User: A phenylalanine in one of the target's strands lies against two helices of this minibinder. The target is a DUF4336 domain-containing protein from Agaricomycetes.

Target sequence: MITVALIPAPQPQPQHSHSHSRSRHLNTHTHTHDSNIMVNVIIREVASNVWTFSTPFTRLGVFRIGGRSTAIKLASGAVWVLASTPLTDETKAAIDRLGPVKFVVGPNAVHHLFLAEFHKAYPNAMLLTVEEVVKKKKDWSDSNRDPTFDFDDEIRSCYFTGFRNKDVAFFHSRSKTLIAADLIFNLPPTEQYSETRSGRGLCGCAKLTPYTSIHHALTRALVVNPAAMRRDVKSVANWDFHRIIPCHGNIIEVNGKKVWRAAYNTYLD

Starting binder: DERIRRILEGFRRRAKKLSPENRRVVRDFIEGVANSGELDEDQQAFAFGLLMLLEVLEEEDAEEAEAAQ

Computed backbone of the complex, before any changes:
């Protein structure tokens, strides 16, 4: 189930211990927080009131797959944030310019590394995640399972109980945008690495797109309940989106519904 | 497409039967190959898939251990 998570009373994170001391005035906050190395964050409004925060990210020790958080300004003026990257000073400043953060979202059982960091920065925001994350966290509990919100017609959700990662797919109806965590990869992550100066660049990065055989095979290998997967794949296929924002890889700007059907065609018949 | 799926399934079954120590040897080998600069983009995606499956097996083992208490 999607649930409201409770963390023990939030404490102000030791302010400025990570990146804030490098000051946005000098533009030095692009370093990593432990090594004074610049943290490169690509910030853009990909659709009206939909903002993305794209950064380098290495998975499984060796794979450059990129990371992305997404912030949406709701009709109420509240901000909904899918937290899947570090909350750097530059990222926080950009989110705060949108409005008050009322919802911090963890999109599956795997993408939970930054939820506590975002909650500390936004202690009055509801922390929305999957019950599997709450079960993993010793001091966390849940208070409202399968909640309903005033924004439910602005952002719809589908919880993939038949997928091992327990992904929640989100549909932002006004921008016709699907927001996905691990259900869609689009590698190599050229946007997420567009400002890096690594001597290796993206050489040796995986090609993992919705059309590749390995994408089909990998996602199929992560199915734990085929009937539930088919139900939920079909539910998402009925949404009217043309954009897909993955956490890992490049944003798909057009034909998103065709891309979804290509990635999951074995579950649509 | 079916060939890749069968290879991943076969790998998962065989890796599940390995001891934790032998799975670590397999993981270290795949990581070393992925880090070698020798793989093309498609081969990198395949290596990523194999390592994700090993991570899944570790998570399943941890879940089973907790359930057994």
């Amino acid at each position: 189930m999607i649930t409201v998570a409770l963390i023990p009373a939030p404490q102000p994170q030791p302010q400025h211990s990570h990146s804030h001391s490098r000051s946005r005035h000098l533009n030095t906050h692009t370093h990593t927080h432990d090594s004074n190395i610049m943290v490169n964050v690509i910030i853009r409004e990909v659709a009206s009131n939909v903002w993305t925060f794209s950064t380098p990210f290495t998975r499984l020790g060796v794979f450059r797959i990129g990371g992305r958080s997404t912030a949406i300004k709701l009709a109420s003026g509240a901000v909904w944030v899918l937290a899947s990257t570090p909350l750097t000073d530059e990222t926080k400043a950009a989110i705060d310019r949108l409005g008050p953060v009322k919802f911090v979202v963890g999109p599956n059982a795997v993408h939970h590394l930054f939820l506590a960091e975002f909650h500390k920065a936004y202690p009055n925001a509801m922390l929305l995640t999957v019950e599997e994350v709450v079960k993993k966290k010793k001091d966390w509990s849940d208070s409202n399972r399968d909640p309903t919100f005033d924004f439910d017609d602005e952002i719809r959700s589908c919880y993939f109980t038949g997928f091992r990662n327990k992904d929640v797919a989100f549909f932002h109806s006004r921008s016709k945008t699907l927001i996905a965590a691990d259900l869609i990869f689009n590698l190599p992550p050229t946007e997420q690495y567009s400002e890096t100066r690594s001597g290796r660049g993206l050489c040796g990065c995986a090609k993992l797109t919705p059309y590749t055989s390995i994408h089909h095979a990998l996602t199929r290998a992560l199915v734990v309940n085929p009937a539930a997967m088919r139900r939920d794949v079909k539910s998402v296929a009925n949404w009217d989106f043309h954009r897909i924002i993955p956490c890992h890889g490049n944003i798909i700007e057009v034909n998103g519904k065709k891309v979804w059907r290509a990635a999951y065609n074995t579950y649509l018949d | 497409d079916e060939r890749i799926r069968r290879i991943l399934e076969g790998f998962r079954r065989r890796a599940k039967k390995l001891s934790p120590e032998n799975r670590r040897v397999v993981r270290d080998f795949i990581e070393g190959v992925a880090n070698s600069g020798e793989l093309d983009e498609d081969q990198q995606a395949f290596a990523f898939g194999l390592l994700m499956l090993l991570e899944v097996l570790e998570e399943e083992d941890a879940e089973e251990a907790e359930a057994a208490q």

What surrounds that residue?

Advisor: It is the target's Phe63, in a hydrophobic patch with Leu60, Ile65, Phe185, Leu208 and Leu218, bordered by loops and arginines. Every structure here, and every gain, loss or tie, is a computational estimate rather than a measurement. Each variant edits the current lead, initially the starting binder.

User: Binder Glu41 pairs backbone to backbone with target Lys207, and binder Leu51 rests on Leu60 and Phe63. How does binding shift, if at all, with E41D and L51I?

Advisor: It is predicted to shift downward. Both new residues keep the same partners, so the contacts don't explain the loss.

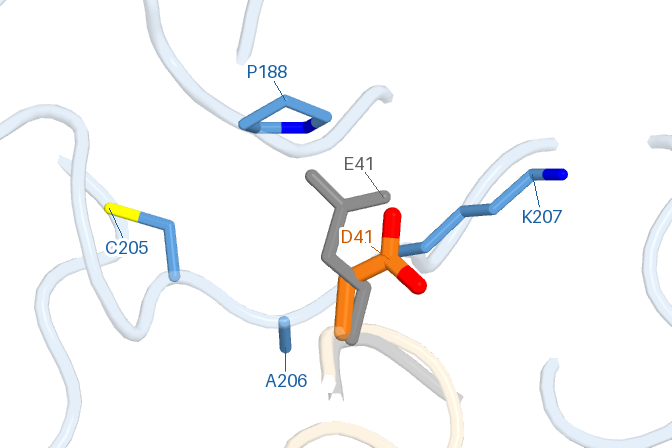
E41D beside target Cys205, Ala206 and Lys207, with the old side chain gray, the new one orange and the target blue. Only one of the repeated predictions is pictured each time, with dashes for its possible hydrogen bonds; the text counts only contacts that most of the models share.

User: Binder Arg12 hydrogen-bonds to target Ala221's backbone, while Glu31 grazes Leu60 and Val62. Is binding worse or better with R12L, E31R and, at the Lys207 contact, E41I?

Advisor: Worse, most likely. Arg31 bonds to the target's Leu60 backbone and Ile41 adds contact with Cys205 and Ala206, but Leu12 hardly reaches Ala221. Losing arginine's reach may outweigh the additions.

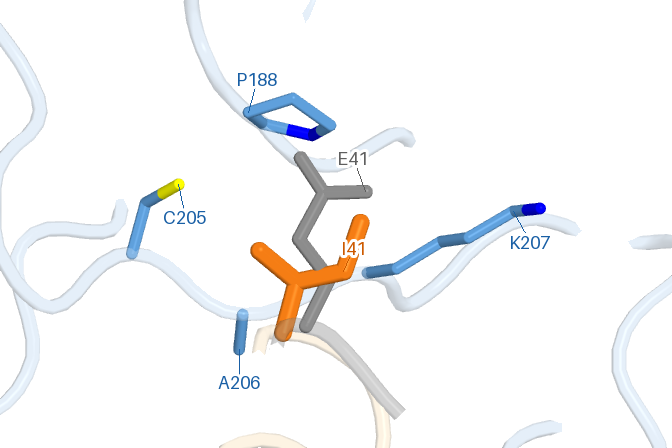
E41I with target Cys205, Ala206 and Lys207.

User: Binder Asp1 skims target Ser213 and His216. Following D1Y and R12T, which replaces the arginine bonded to Ala221, how does the binder compare?

Advisor: It is predicted to bind far worse than the current lead. Tyr1 meets the target's His216 and Ala217, but Thr12 holds no lasting contact and binder Ile4 leaves Ile214. The first helix may be less well anchored.

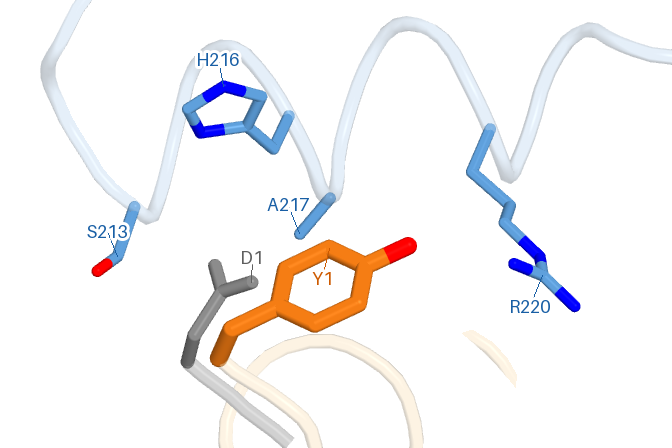
D1Y with target Ser213, His216 and Ala217.

User: Binder Phe48 sits in the hydrophobic patch, Glu2 brushes target Arg220, and Glu31 grazes Leu60. Do E2N, E31D and F48Q disrupt association?

Advisor: Yes, severely, in the prediction, and no reliable bound arrangement emerges. A polar amide among greasy side chains is a plausible cause, though the other edits may contribute.

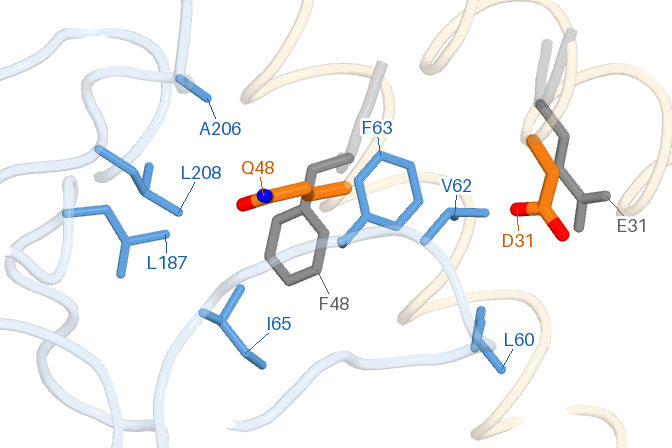
F48Q and E31D with target Leu60, Val62, Phe63 and Ile65.

User: True or false: R12I and F48M, replacing the binder's bond to Ala221 and its ring in the patch, would favor binding.

Advisor: False; they are expected to disfavor it. Ile12 has no steady partner. Met48 touches the target's Phe63, Ile65 and Leu187 but gives up Leu60, Phe185, Leu208 and Leu218, suggesting that a flexible chain fills this space less well.

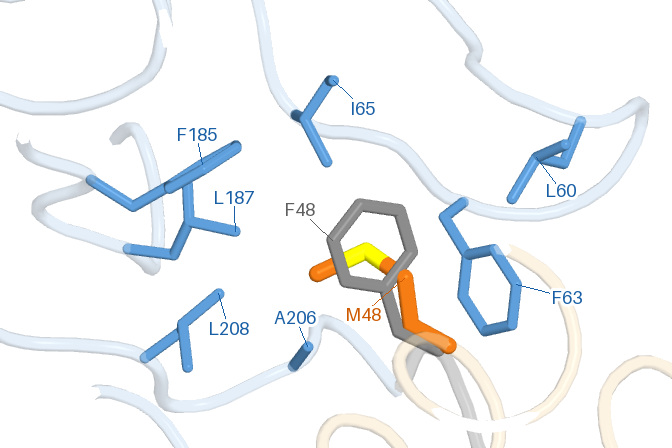
F48M with target Phe63, Ile65, Phe185 and Leu187.

User: How does binding shift with D1H, at the binder's light contact with Ser213, and F48W, in the patch?

Advisor: Sharply downward, by prediction. His1 rests against target Ser213. Trp48 reaches Leu187 but loses Leu60 and Leu218, so the larger ring may fit poorly despite being aromatic.

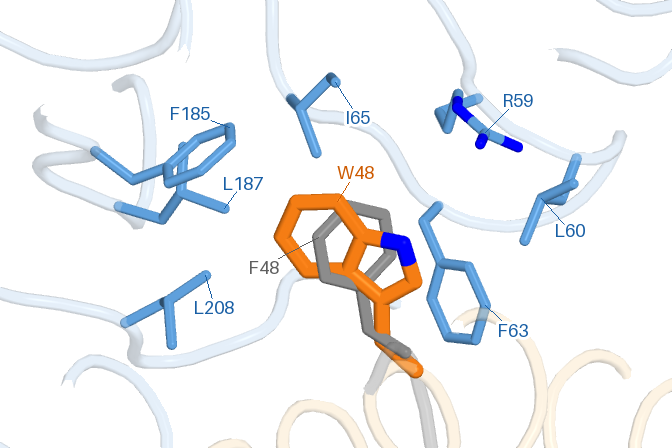
F48W with target Leu60, Phe63, Phe185 and Leu187.

User: Is binding worse or better with D1T and F48N, which replace the same lightly touching aspartate and patch-filling ring?

Advisor: Much worse, most likely, with no dependable placement of the binder. Asparagine is small and polar, so it probably leaves the patch unfilled.

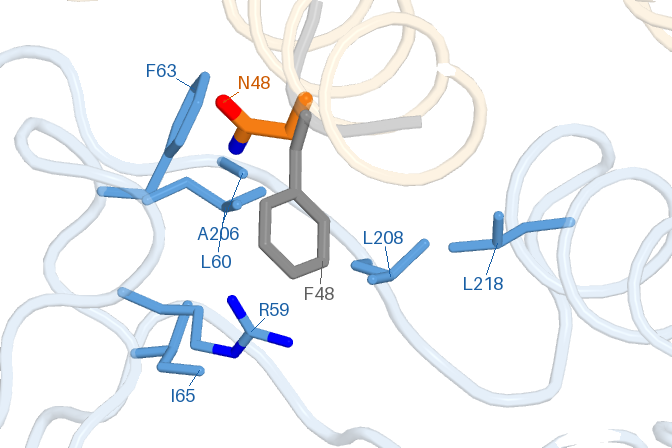
F48N laid onto the earlier design's pose, with target Leu60, Phe63 and Ile65.

User: Binder Leu8 touches target Ala217, Leu51 touches Leu60 and Phe63, and Val56 touches Arg164. How does the binder compare after L8M, L51R and V56P?

Advisor: It is predicted to bind comparably, so the edits are not kept. All retain their partners, and Met8 adds the target's Leu218. Arginine's long stem may stand in for leucine. Proline usually strains a helix, so gains could be masking costs.

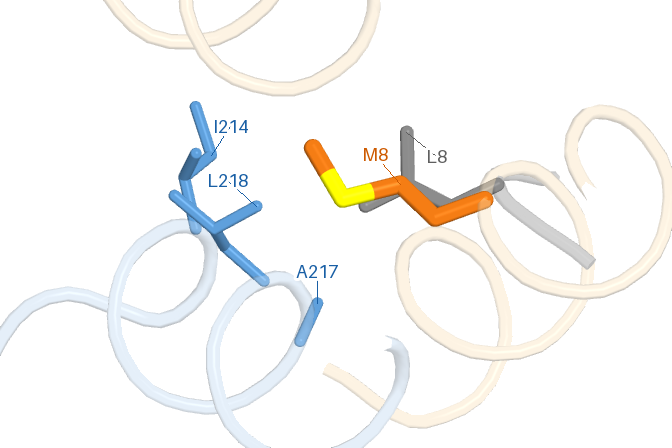
L8M with target Ile214, Ala217 and Leu218.

User: Binder Gln44 lies along target Gly204 to Ala206, bonding to Gly204's backbone, and Glu31 grazes Leu60 and Val62. Do E31R and Q44E disrupt association?

Advisor: No, association is predicted to improve, and this becomes the current lead. Glu44 bonds to the backbone of target Cys205 and Ala206, while Arg31 bonds to Leu60's backbone and leans on Val62. Carboxylates suit backbone NH groups and arginine suits carbonyls, so either edit could help.

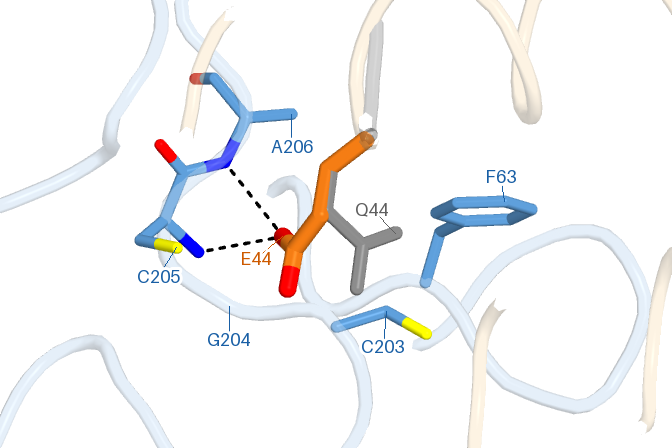
Q44E with target Cys203, Gly204, Cys205 and Ala206.

User: Binder Met52 touches target Leu60 and Leu218, while Arg3 and Gly32 have no regular partners. True or false: R3E, G32E and M52Q would favor binding.

Advisor: False; they are expected to disfavor it strongly, and the complex cannot be modelled with confidence. Suspicion falls on the polar glutamine, since only position 52 had steady contacts.

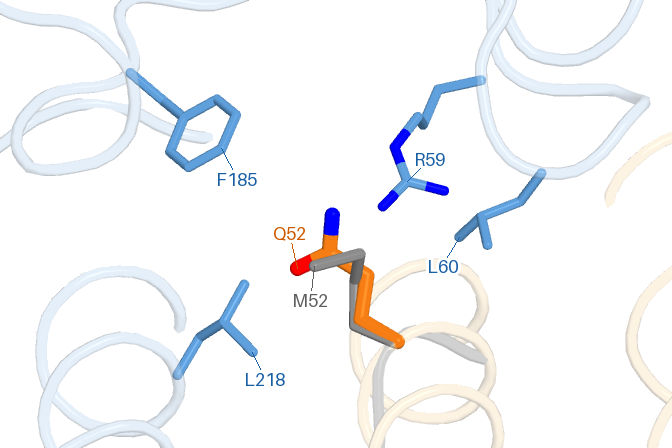
M52Q laid onto the earlier design's pose, with target Leu60, Phe185 and Leu218.

User: Binder Gly49 only just reaches target Leu218, which Met52 also touches. How does binding shift with G49A and M52Q?

Advisor: The predicted shift is steeply downward. Ala49 meets the target's Ile214 and Leu218, and Gln52 still touches Leu60 and Leu218. An amide between leucines may shed its water without gaining hydrogen bonds in return.

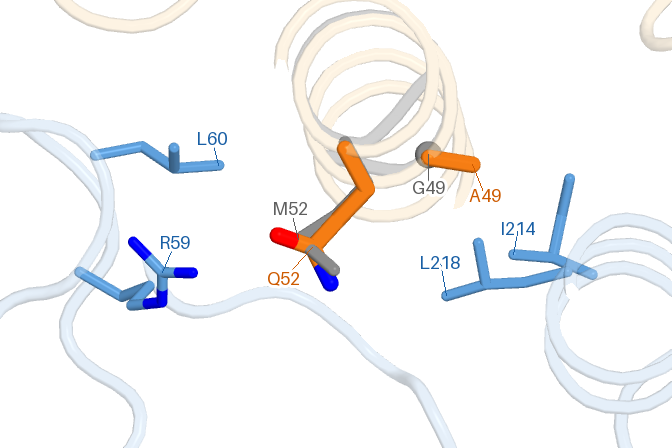
M52Q and G49A with target Leu60, Ile214 and Leu218.

User: Binder Arg5 sits against the like-charged target Arg220, Asp42 skims Lys207, and Glu55 forms a salt bridge with target Arg59. Is binding worse or better with R5W, D42F and E55L?

Advisor: Far worse, most likely. Trp5 lies on the target's Ala217 and Arg220, and Phe42 finds Ile214. Leu55 keeps contact with Leu60 but cannot form the salt bridge, and binder Met52 slips off Leu218. Those losses may outweigh the added aromatic contacts.

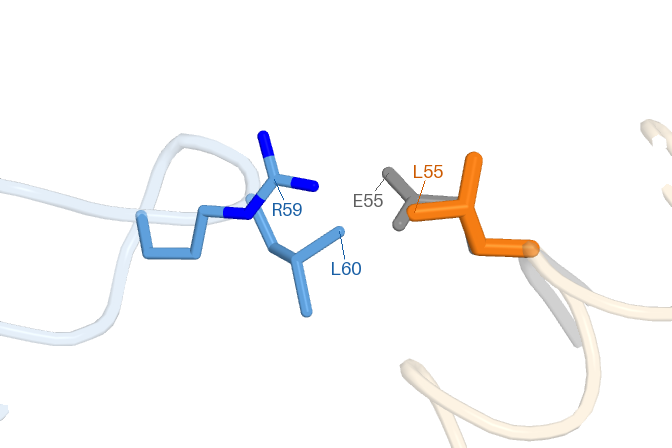
E55L with target Arg59 and Leu60.

User: Binder Leu53 brushes target Ala221, next to Met52 on its leucines. Following M52Q and L53I, how does the binder compare?

Advisor: It is predicted to bind much worse, with no trustworthy pose. Glutamine is again suspect, although branched isoleucine also suits a helix less well than leucine.

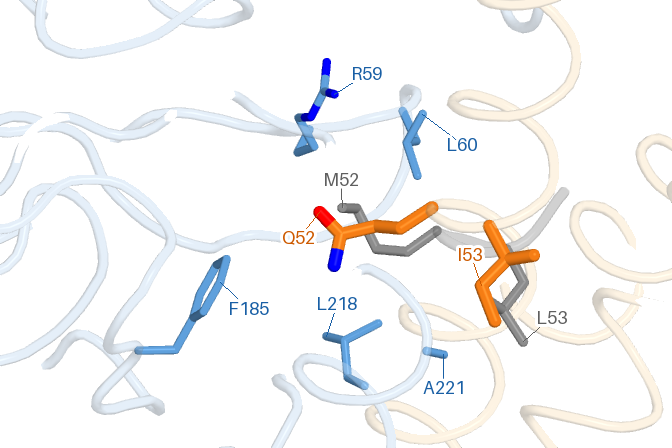
M52Q and L53I with target Leu60, Leu218 and Ala221.

User: Do M52Q and V56A, changing the binder's contacts with those leucines and with Arg164, disrupt association?

Advisor: Yes, the computed disruption is large, and the binder's position is uncertain. Both edits reduce hydrophobic surface on one helix face, which may loosen its hold.

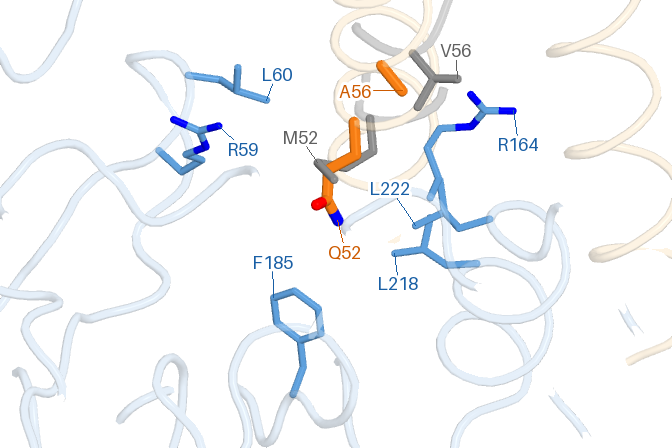
M52Q and V56A with target Leu60, Arg164 and Leu218.

User: Binder Pro20 makes no steady contact, Arg31 bonds to target Leu60, and Glu41 touches Cys205 and Lys207. True or false: P20E, R31E and E41V would favor binding.

Advisor: False; weaker binding is predicted. Glu20 finds no partner, Glu31 loses the hydrogen bond, and Val41 keeps its backbone bond to target Lys207 but leaves Cys205. This fits a useful role for Arg31 without isolating it.

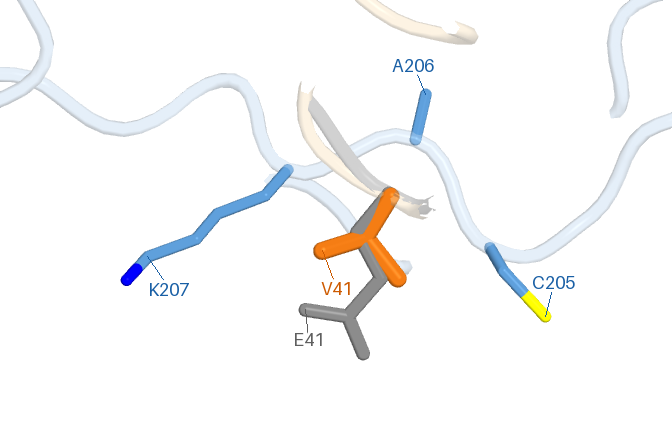
E41V with target Cys205, Ala206 and Lys207.

User: In the current lead, binder Arg5 faces target Arg220, Gly49 grazes Leu218, and Glu59 forms a salt bridge with Arg164. How does binding shift with R5Y, G49A and E59R?

Advisor: Upward, by prediction, making this the current lead. Tyr5 covers the target's Ala217, Arg220 and Ala221, removing a like-charge pairing. Ala49 meets Ile214 and Leu218, and binder Arg59 bonds to Asn165 and Arg164's backbone. Together these seem to outweigh lost salt bridges to Arg164 and binder Arg12's move from Ala221 to that same arginine. Ala49's presence here also points to M52Q as the problem in their earlier pairing.

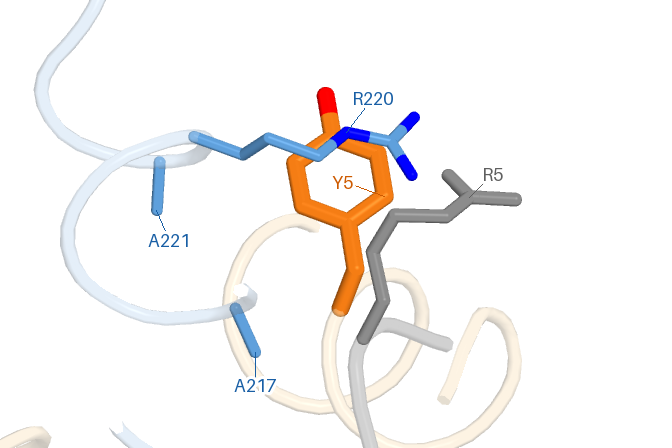
R5Y with target Ala217, Arg220 and Ala221.

User: Binder Met52 now touches target Leu60, Phe185 and Leu218, while Gly32 has no steady contact. Is binding worse or better with G32E and M52Q?

Advisor: Worse, most likely. Glu32 gains no partner, and Gln52 only skims the residues methionine covered. Every variant carrying this glutamine fares worse, suggesting that the spot needs a nonpolar chain.

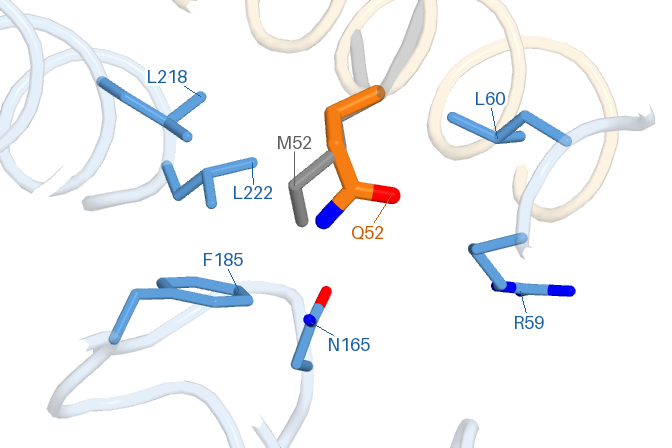
M52Q with target Leu60, Phe185 and Leu218.

User: Which design is best overall, and what does this target want?

Advisor: The best carries R5Y, E31R, Q44E, G49A and E59R. It is predicted to bind far better than the start, with a confidently modelled interface.

Final binder: DERIYRILEGFRRRAKKLSPENRRVVRDFIRGVANSGELDEDQEAFAFALLMLLEVLEREDAEEAEAAQ

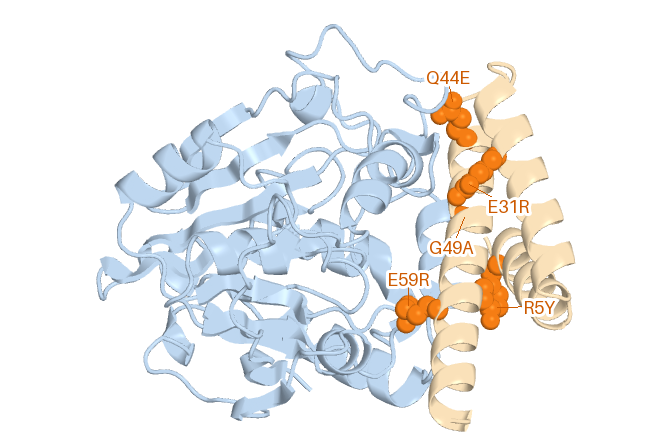
The whole final complex, with the target pale blue, the binder pale orange and side chains that differ from the start as orange spheres.

The predictions favor a hydrophobic center on the binder's third helix: Phe48 against the target's Phe63 patch, Met52 against Leu60, Phe185 and Leu218, and a small Ala49 beside Ile214. On the first helix, they favor Tyr5 across target Ala217 to Ala221 and a retained Arg12.

Around the rim, they favor polar binder side chains that reach the target's backbone: Arg31 at Leu60, Glu44 at Gly204 to Ala206, and Arg59 at Arg164. Binder Glu41 stays beside Lys207, and Glu55 pairs with the target's Arg59.

They argue against polar amides at binder positions 48 and 52, methionine or tryptophan at 48, and shorter side chains at 12. Because every variant combines edits, each preference is an inference, best supported at 48 and 52.